Mutating a minibinder against an F420-dependent oxidoreductase

The target is a TIGR03667 family PPOX class F420-dependent oxidoreductase from a Chloroflexota bacterium: MSSGSSPYSYPIVATLNRKLLDTTTARGKHVAARLKREIVIWLATTNPDGRPLVVPVWFLFEGDTFLIYSVPGQKVRNLERSNLVSLHLNSTPDGGDVVRVEGTAQVMKRQPPAYKVPGYVKKYASQIKGNGWTPESFSADYRIPIRIRATKFHGGD

The starting design is an 82-residue minibinder: MRAQVEALSEAELREVLRRVAASLTEEDAREQVLALARARADERPRRLERFLEDLDRGNVSPGRRGRMARAFSEEARRVRGR

The site on the target includes strand residues Val55, Pro56 and Val57, with Trp58 just beyond them, and a stretch from Val71 to Arg77. It also takes in Gly130 through Trp133 and the aromatic residues Phe138 and Tyr142. The binder faces this surface with the end of helix 4, a short loop and helix 5.

All structures and outcomes here are computed, and none comes from a measurement. Each variant is made by mutating the current lead, the best binder so far, and is compared with it.

The first variant is Ala69Ser, at a helix 5 position that has no lasting contact with the target. The mutation is predicted to be tolerated, and the starting design remains the current lead. Serine makes no lasting contact either, which probably explains why the added hydroxyl matters so little.

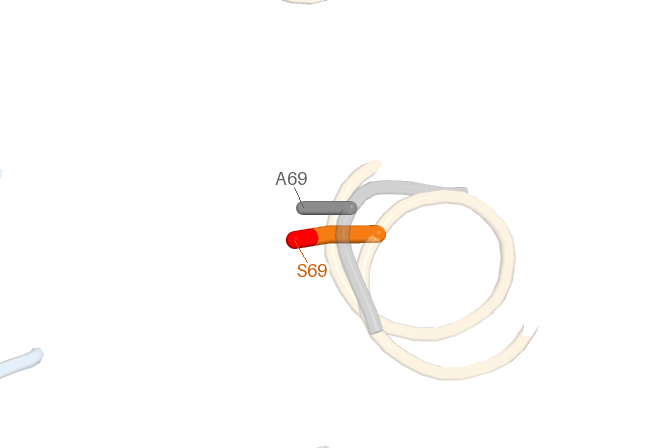
Ala69Ser is shown with the old side chain gray and the new one orange; target residues, blue in these close-ups, are too distant to appear here. Only one of the repeated predictions is pictured each time, with dashes for its possible hydrogen bonds; only those that persist from model to model count as bonds in the text.

Arg65His/Arg67Leu replaces two arginines in helix 5. Arg65 forms a salt bridge with target Asp141 and a hydrogen bond to target Tyr142, while Arg67 only grazes target Asn131. This variant scores above the starting design and becomes the current lead. His65 gives up the salt bridge but keeps the hydrogen bond and now rests against the tyrosine, while Leu67 remains peripheral. A compact ring that can both pack and hydrogen-bond plausibly suits a tyrosine partner, although the gain cannot be assigned to either mutation alone.

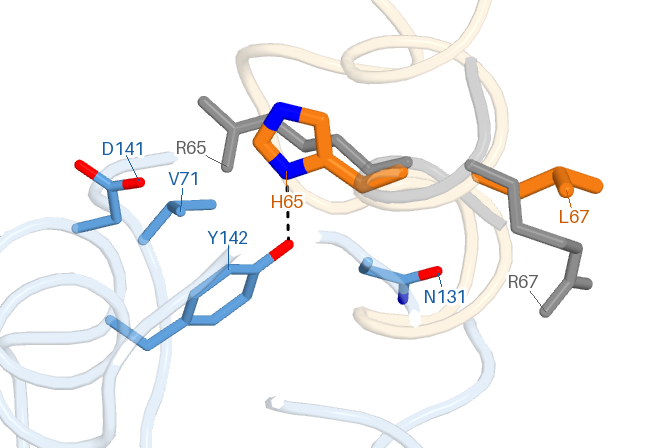
Arg65His/Arg67Leu is shown with target Val71, Asn131, Asp141 and Tyr142.

Arg57Glu reverses a charge at the end of helix 4, where the arginine lightly touches target Val71, Pro72, Gly73 and Lys75. It is predicted to improve binding and is carried forward. Glu57 lies against target Gly73, hydrogen-bonds to the backbone of target Gln74 and forms a salt bridge with target Arg77. The starting design placed a positive charge near that arginine. The likely advantage of a carboxylate is that it both complements the charge and accepts a backbone hydrogen bond.

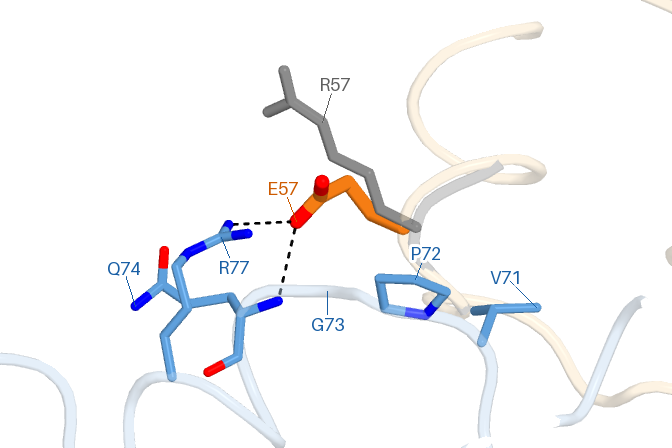
Arg57Glu is shown with target Val71, Pro72, Gly73, Gln74 and Arg77.

Asn59Ser/Ser61Gly shortens two side chains in the binder's loop. Asn59 brushes target Val55 and Pro56, and Ser61 sits against that same proline. The pair scores far below the current lead. The binder shifts, Gly61 hardly reaches the proline, and His65 no longer packs against target Tyr142. Backbone hydrogen bonds from binder Gly58 to target Lys75 and from binder Gly63 to target Asn131 also disappear. A looser loop may position its neighbors less well, though either mutation could be responsible.

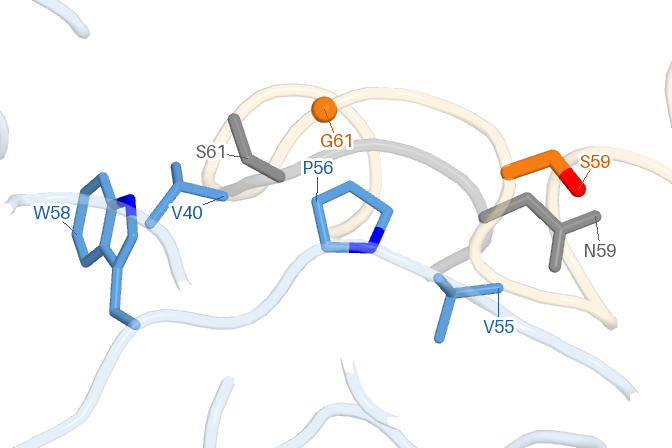
Asn59Ser/Ser61Gly is shown with target Val40, Val55, Pro56 and Trp58.

Pro62Tyr changes a residue early in helix 5 that nestles against target Trp58 and Tyr142. The variant is expected to be a much weaker binder. No reliable pose emerges, so its contacts cannot be described. Tyrosine may fit poorly in the space proline occupies, and it lacks the ring closure through which proline restrains the backbone.

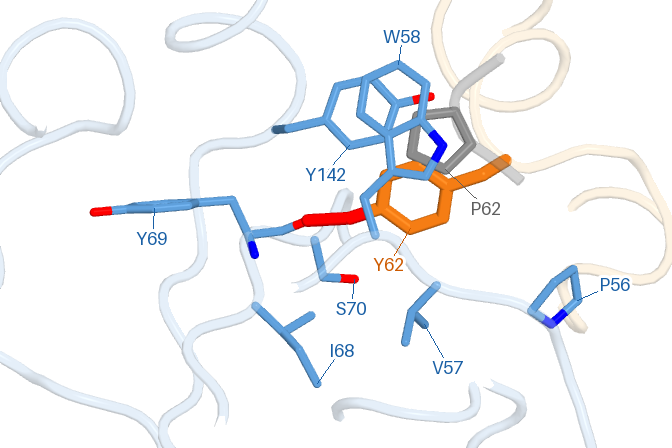
Pro62Tyr is shown with target residues including Pro56, Val57, Trp58 and Tyr142.

In Gly58Gln/Leu67Phe, the binder exchanges the loop glycine whose backbone bonds to target Lys75 and the leucine that skims target Asn131. The combination is predicted to be severely damaging, and the binder cannot be placed with confidence. Glycine allows turns and close approaches that other residues resist, making position 58 a reasonable suspect, but this variant does not separate the two mutations.

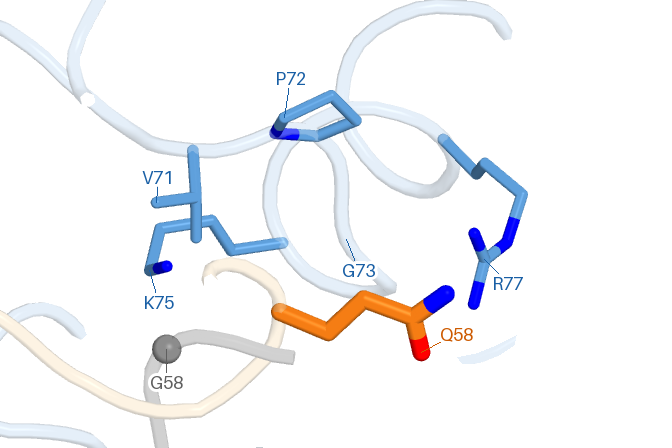
Gly58Gln is shown with the variant laid onto the earlier design's pose, beside target Val71, Pro72, Gly73, Lys75 and Arg77.

Pro62Asp puts a short acidic side chain where proline meets target Trp58 and Tyr142. It scores far below the current lead, again without a dependable pose. Aspartate is much smaller than tyrosine, so bulk alone is an unlikely explanation for both results. The shared loss of proline's rigid, nonpolar ring fits better.

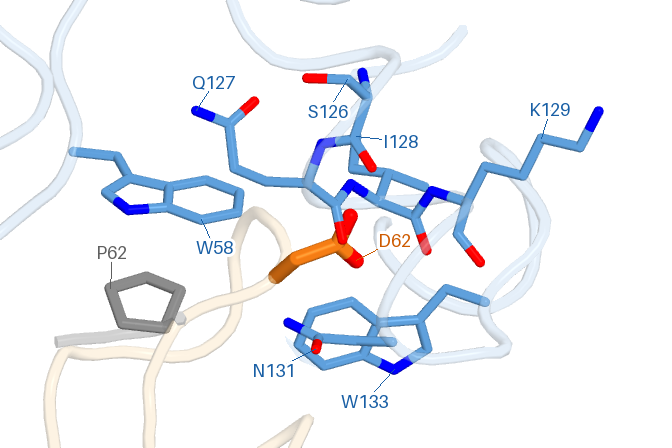
Pro62Asp is shown with the variant laid onto the earlier design's pose, with target residues including Trp58, Asn131 and Trp133.

Gly58Ser/Leu67Met again alters the glycine bonded to target Lys75 and the leucine at the edge of target Asn131. It is predicted to impair binding greatly. Met67 stays marginal, while Ser58 loses the backbone hydrogen bond and only brushes target Val55, Val71 and Lys75. Binder Glu57 and His65 also lose their packing against target Gly73 and Tyr142, respectively. The pattern suggests a disturbed loop, without excluding a contribution from methionine.

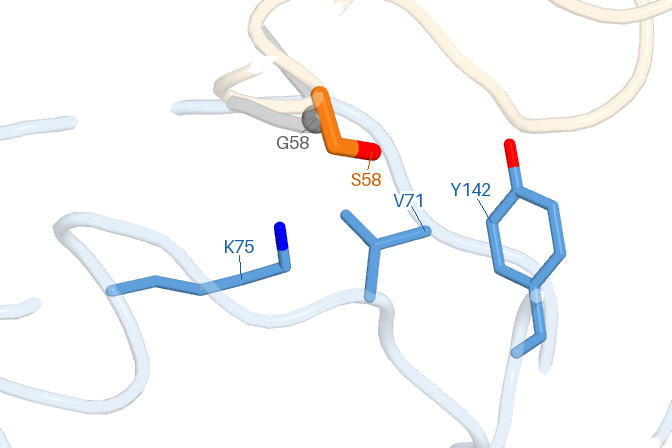
Gly58Ser is shown with target Val71, Lys75 and Tyr142.

Glu57Lys replaces the glutamate that engages target Gly73, Gln74 and Arg77. The mutation is expected to hurt, and glutamate stays. Lysine makes only glancing contacts with target Val71, Pro72, Gly73 and Lys75, much like the original arginine. Its positive amine can neither pair with the target's arginine nor accept a hydrogen bond, which probably accounts for the decline.

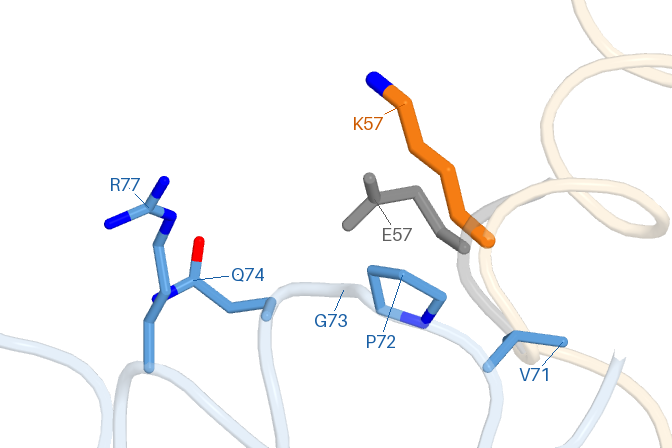
Glu57Lys is shown with target Val71, Pro72, Gly73, Gln74 and Arg77.

Gly66Ser adds a small side chain in helix 5, where glycine is just within reach of target Asn131 and Trp133. The variant scores below the current lead. Yet Ser66 packs against both residues and hydrogen-bonds to the asparagine, and binder Pro62 gains contact with target Phe138. These contacts do not explain the result, a reminder that a busier interface need not be a better one.

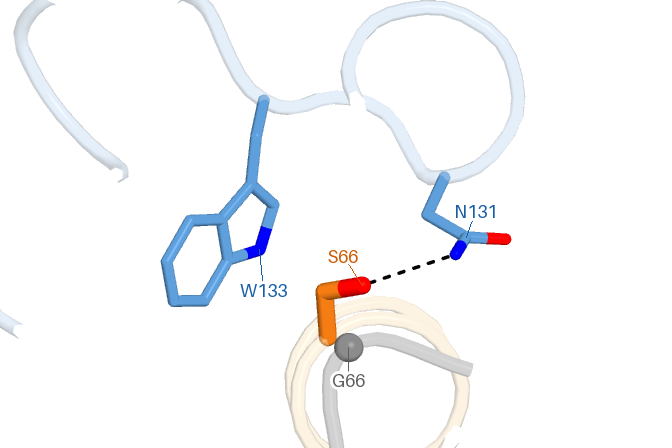
Gly66Ser is shown with target Asn131 and Trp133.

Glu57Thr/Leu67Phe changes both the salt-bridge partner of target Arg77 and the leucine that grazes target Asn131. A much weaker binder is expected. The pose moves, bringing Thr57 against target Leu53 and Phe67 against target Trp133. Binder Asp56 now bonds with target Gln74 and Arg77, and binder Pro62 trades target Tyr142 for Pro56. Meanwhile, binder Gly58 loses its hydrogen bond and Ser61 its packing. The new contacts apparently fail to compensate for the old arrangement, though each mutation's share is unknown.

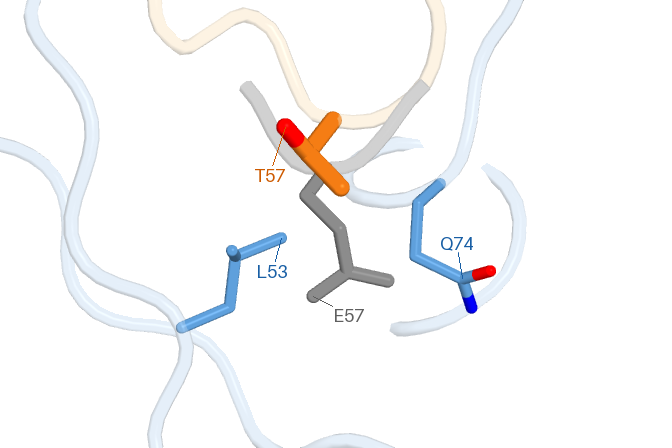
Glu57Thr is shown with the old binder laid onto the new pose, beside target Leu53 and Gln74.

Gly58Ala adds just a methyl group to the loop residue whose backbone bonds to target Lys75. It is predicted to be highly damaging. As with serine, the hydrogen bond gives way to faint contacts, and binder Glu57 and His65 lose packing. This time the mutation stands alone, so replacing the glycine is enough to cause a large drop. The loop probably needs either the close approach or the backbone geometry that glycine permits.

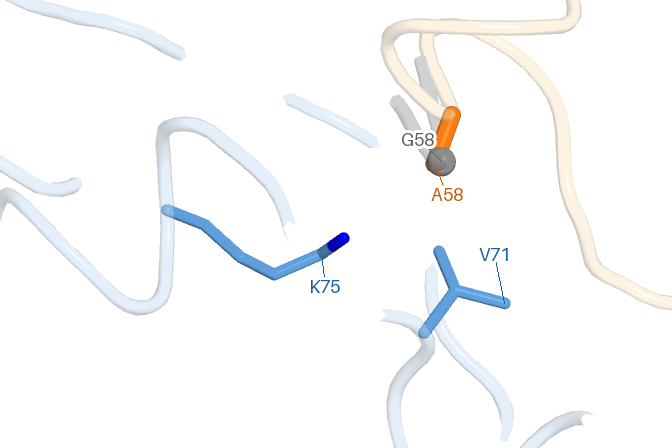
Gly58Ala is shown with target Val71 and Lys75.

Pro62Leu/His65Leu places leucines at two positions that contact target Tyr142, with the proline also touching target Trp58. The variant scores far below the current lead and has no trustworthy pose. Hydrophobicity alone seems insufficient for this aromatic patch. The result agrees with the other proline replacements, so it says little about His65Leu itself.

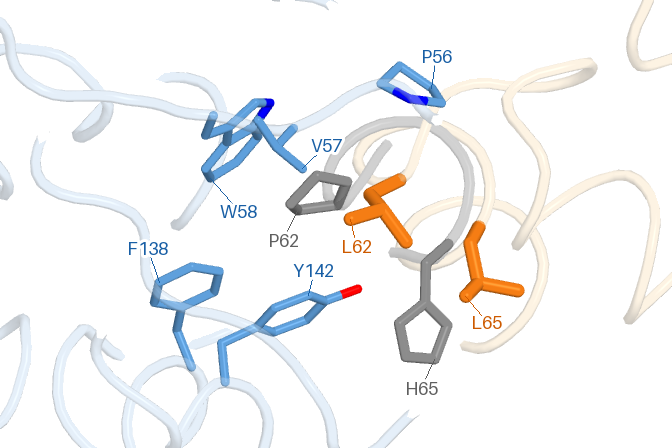
Pro62Leu/His65Leu is shown laid onto the earlier design's pose, with target Pro56, Val57, Trp58, Phe138 and Tyr142.

Arg70Gln removes a charge from helix 5, where arginine hydrogen-bonds to the backbone of target Gly130 and lies along target Asn131. The variant scores about level with the current lead, which keeps its arginine. Gln70 retains the packing but loses the hydrogen bond, suggesting that this bond contributes little.

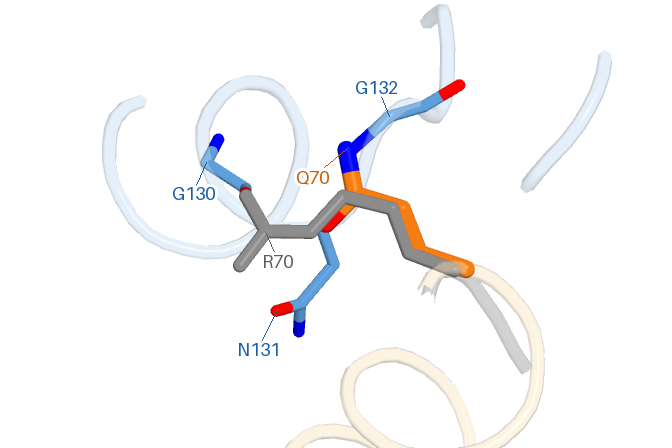
Arg70Gln is shown with target Gly130, Asn131 and Gly132.

Leu67Ile moves the branch point of a side chain that scarcely meets target Asn131. Predicted binding is essentially unchanged, and leucine is retained. Isoleucine makes the same slight contact, so the target probably has little opportunity to distinguish the two shapes.

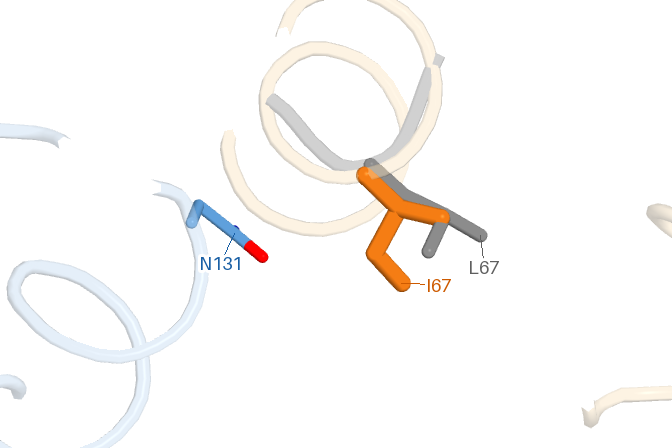
Leu67Ile is shown with target Asn131.

Pro62Val substitutes a nonpolar residue of similar size for the proline against target Trp58 and Tyr142. It is expected to hurt substantially, and the binder's placement becomes uncertain. With tyrosine, aspartate and valine each disfavored alone, the likeliest requirement is proline itself, whether for its ring shape or its restraint on the beginning of the helix.

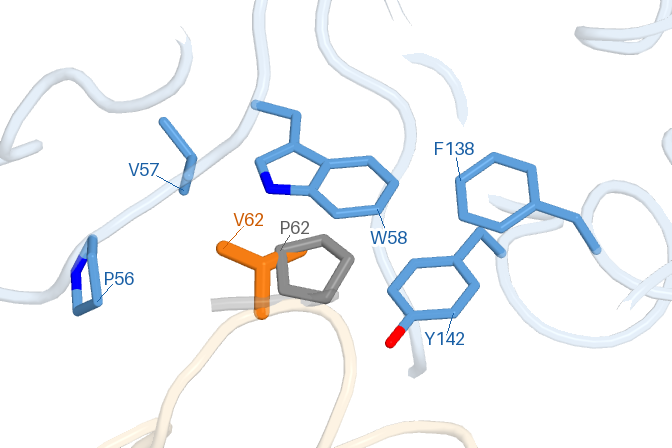
Pro62Val is shown with target Pro56, Val57, Trp58, Phe138 and Tyr142.

Glu57Leu puts a hydrocarbon side chain where glutamate contacts target Gly73, Gln74 and Arg77. This is predicted to impair binding severely. Leucine loses the packing and both polar interactions, merely skimming target Val71, Pro72, Gly73 and Lys75. Since it fares worse than lysine, avoiding positive charge cannot be the whole story, and glutamate's own interactions seem to matter. The contacts do not explain the gap between leucine and lysine.

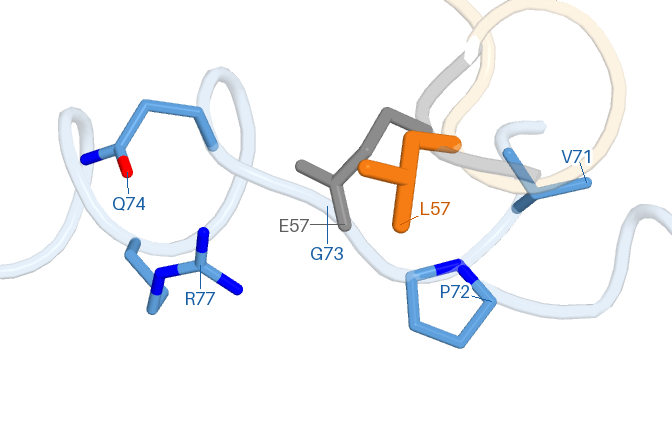
Glu57Leu is shown with target Val71, Pro72, Gly73, Gln74 and Arg77.

The best design overall carries Arg57Glu/Arg65His/Arg67Leu, scores far above the start and has a confidently predicted interface: MRAQVEALSEAELREVLRRVAASLTEEDAREQVLALARARADERPRRLERFLEDLDEGNVSPGRHGLMARAFSEEARRVRGR

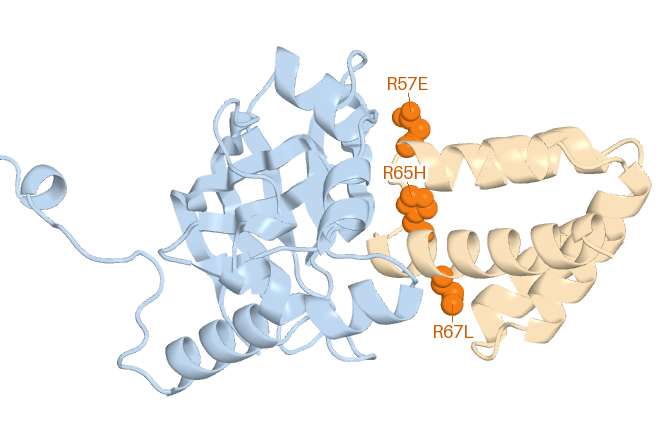
The final complex shows the target in pale blue and the binder in pale orange, with the side chains changed by Arg57Glu/Arg65His/Arg67Leu as orange spheres.

For this target, the predictions favor a binder with glutamate at position 57 to engage target Gly73, Gln74 and Arg77, glycine at 58 to bring the backbone to target Lys75, and proline at 62 against target Trp58 and Tyr142. They also favor keeping the loop's Asn59 and Ser61 beside target Pro56, and histidine at 65 against target Tyr142, although that evidence comes from paired mutations. Binder Gly63 supplies a backbone hydrogen bond to target Asn131 but is untested.

There is more predicted freedom further along helix 5, where isoleucine at 67, serine at 69 and glutamine at 70 are each tolerated. The predictions argue against a positive or purely hydrophobic side chain at 57, even a small side chain at 58, replacing the proline at 62, trimming 59 and 61 together, and serine in place of glycine at 66.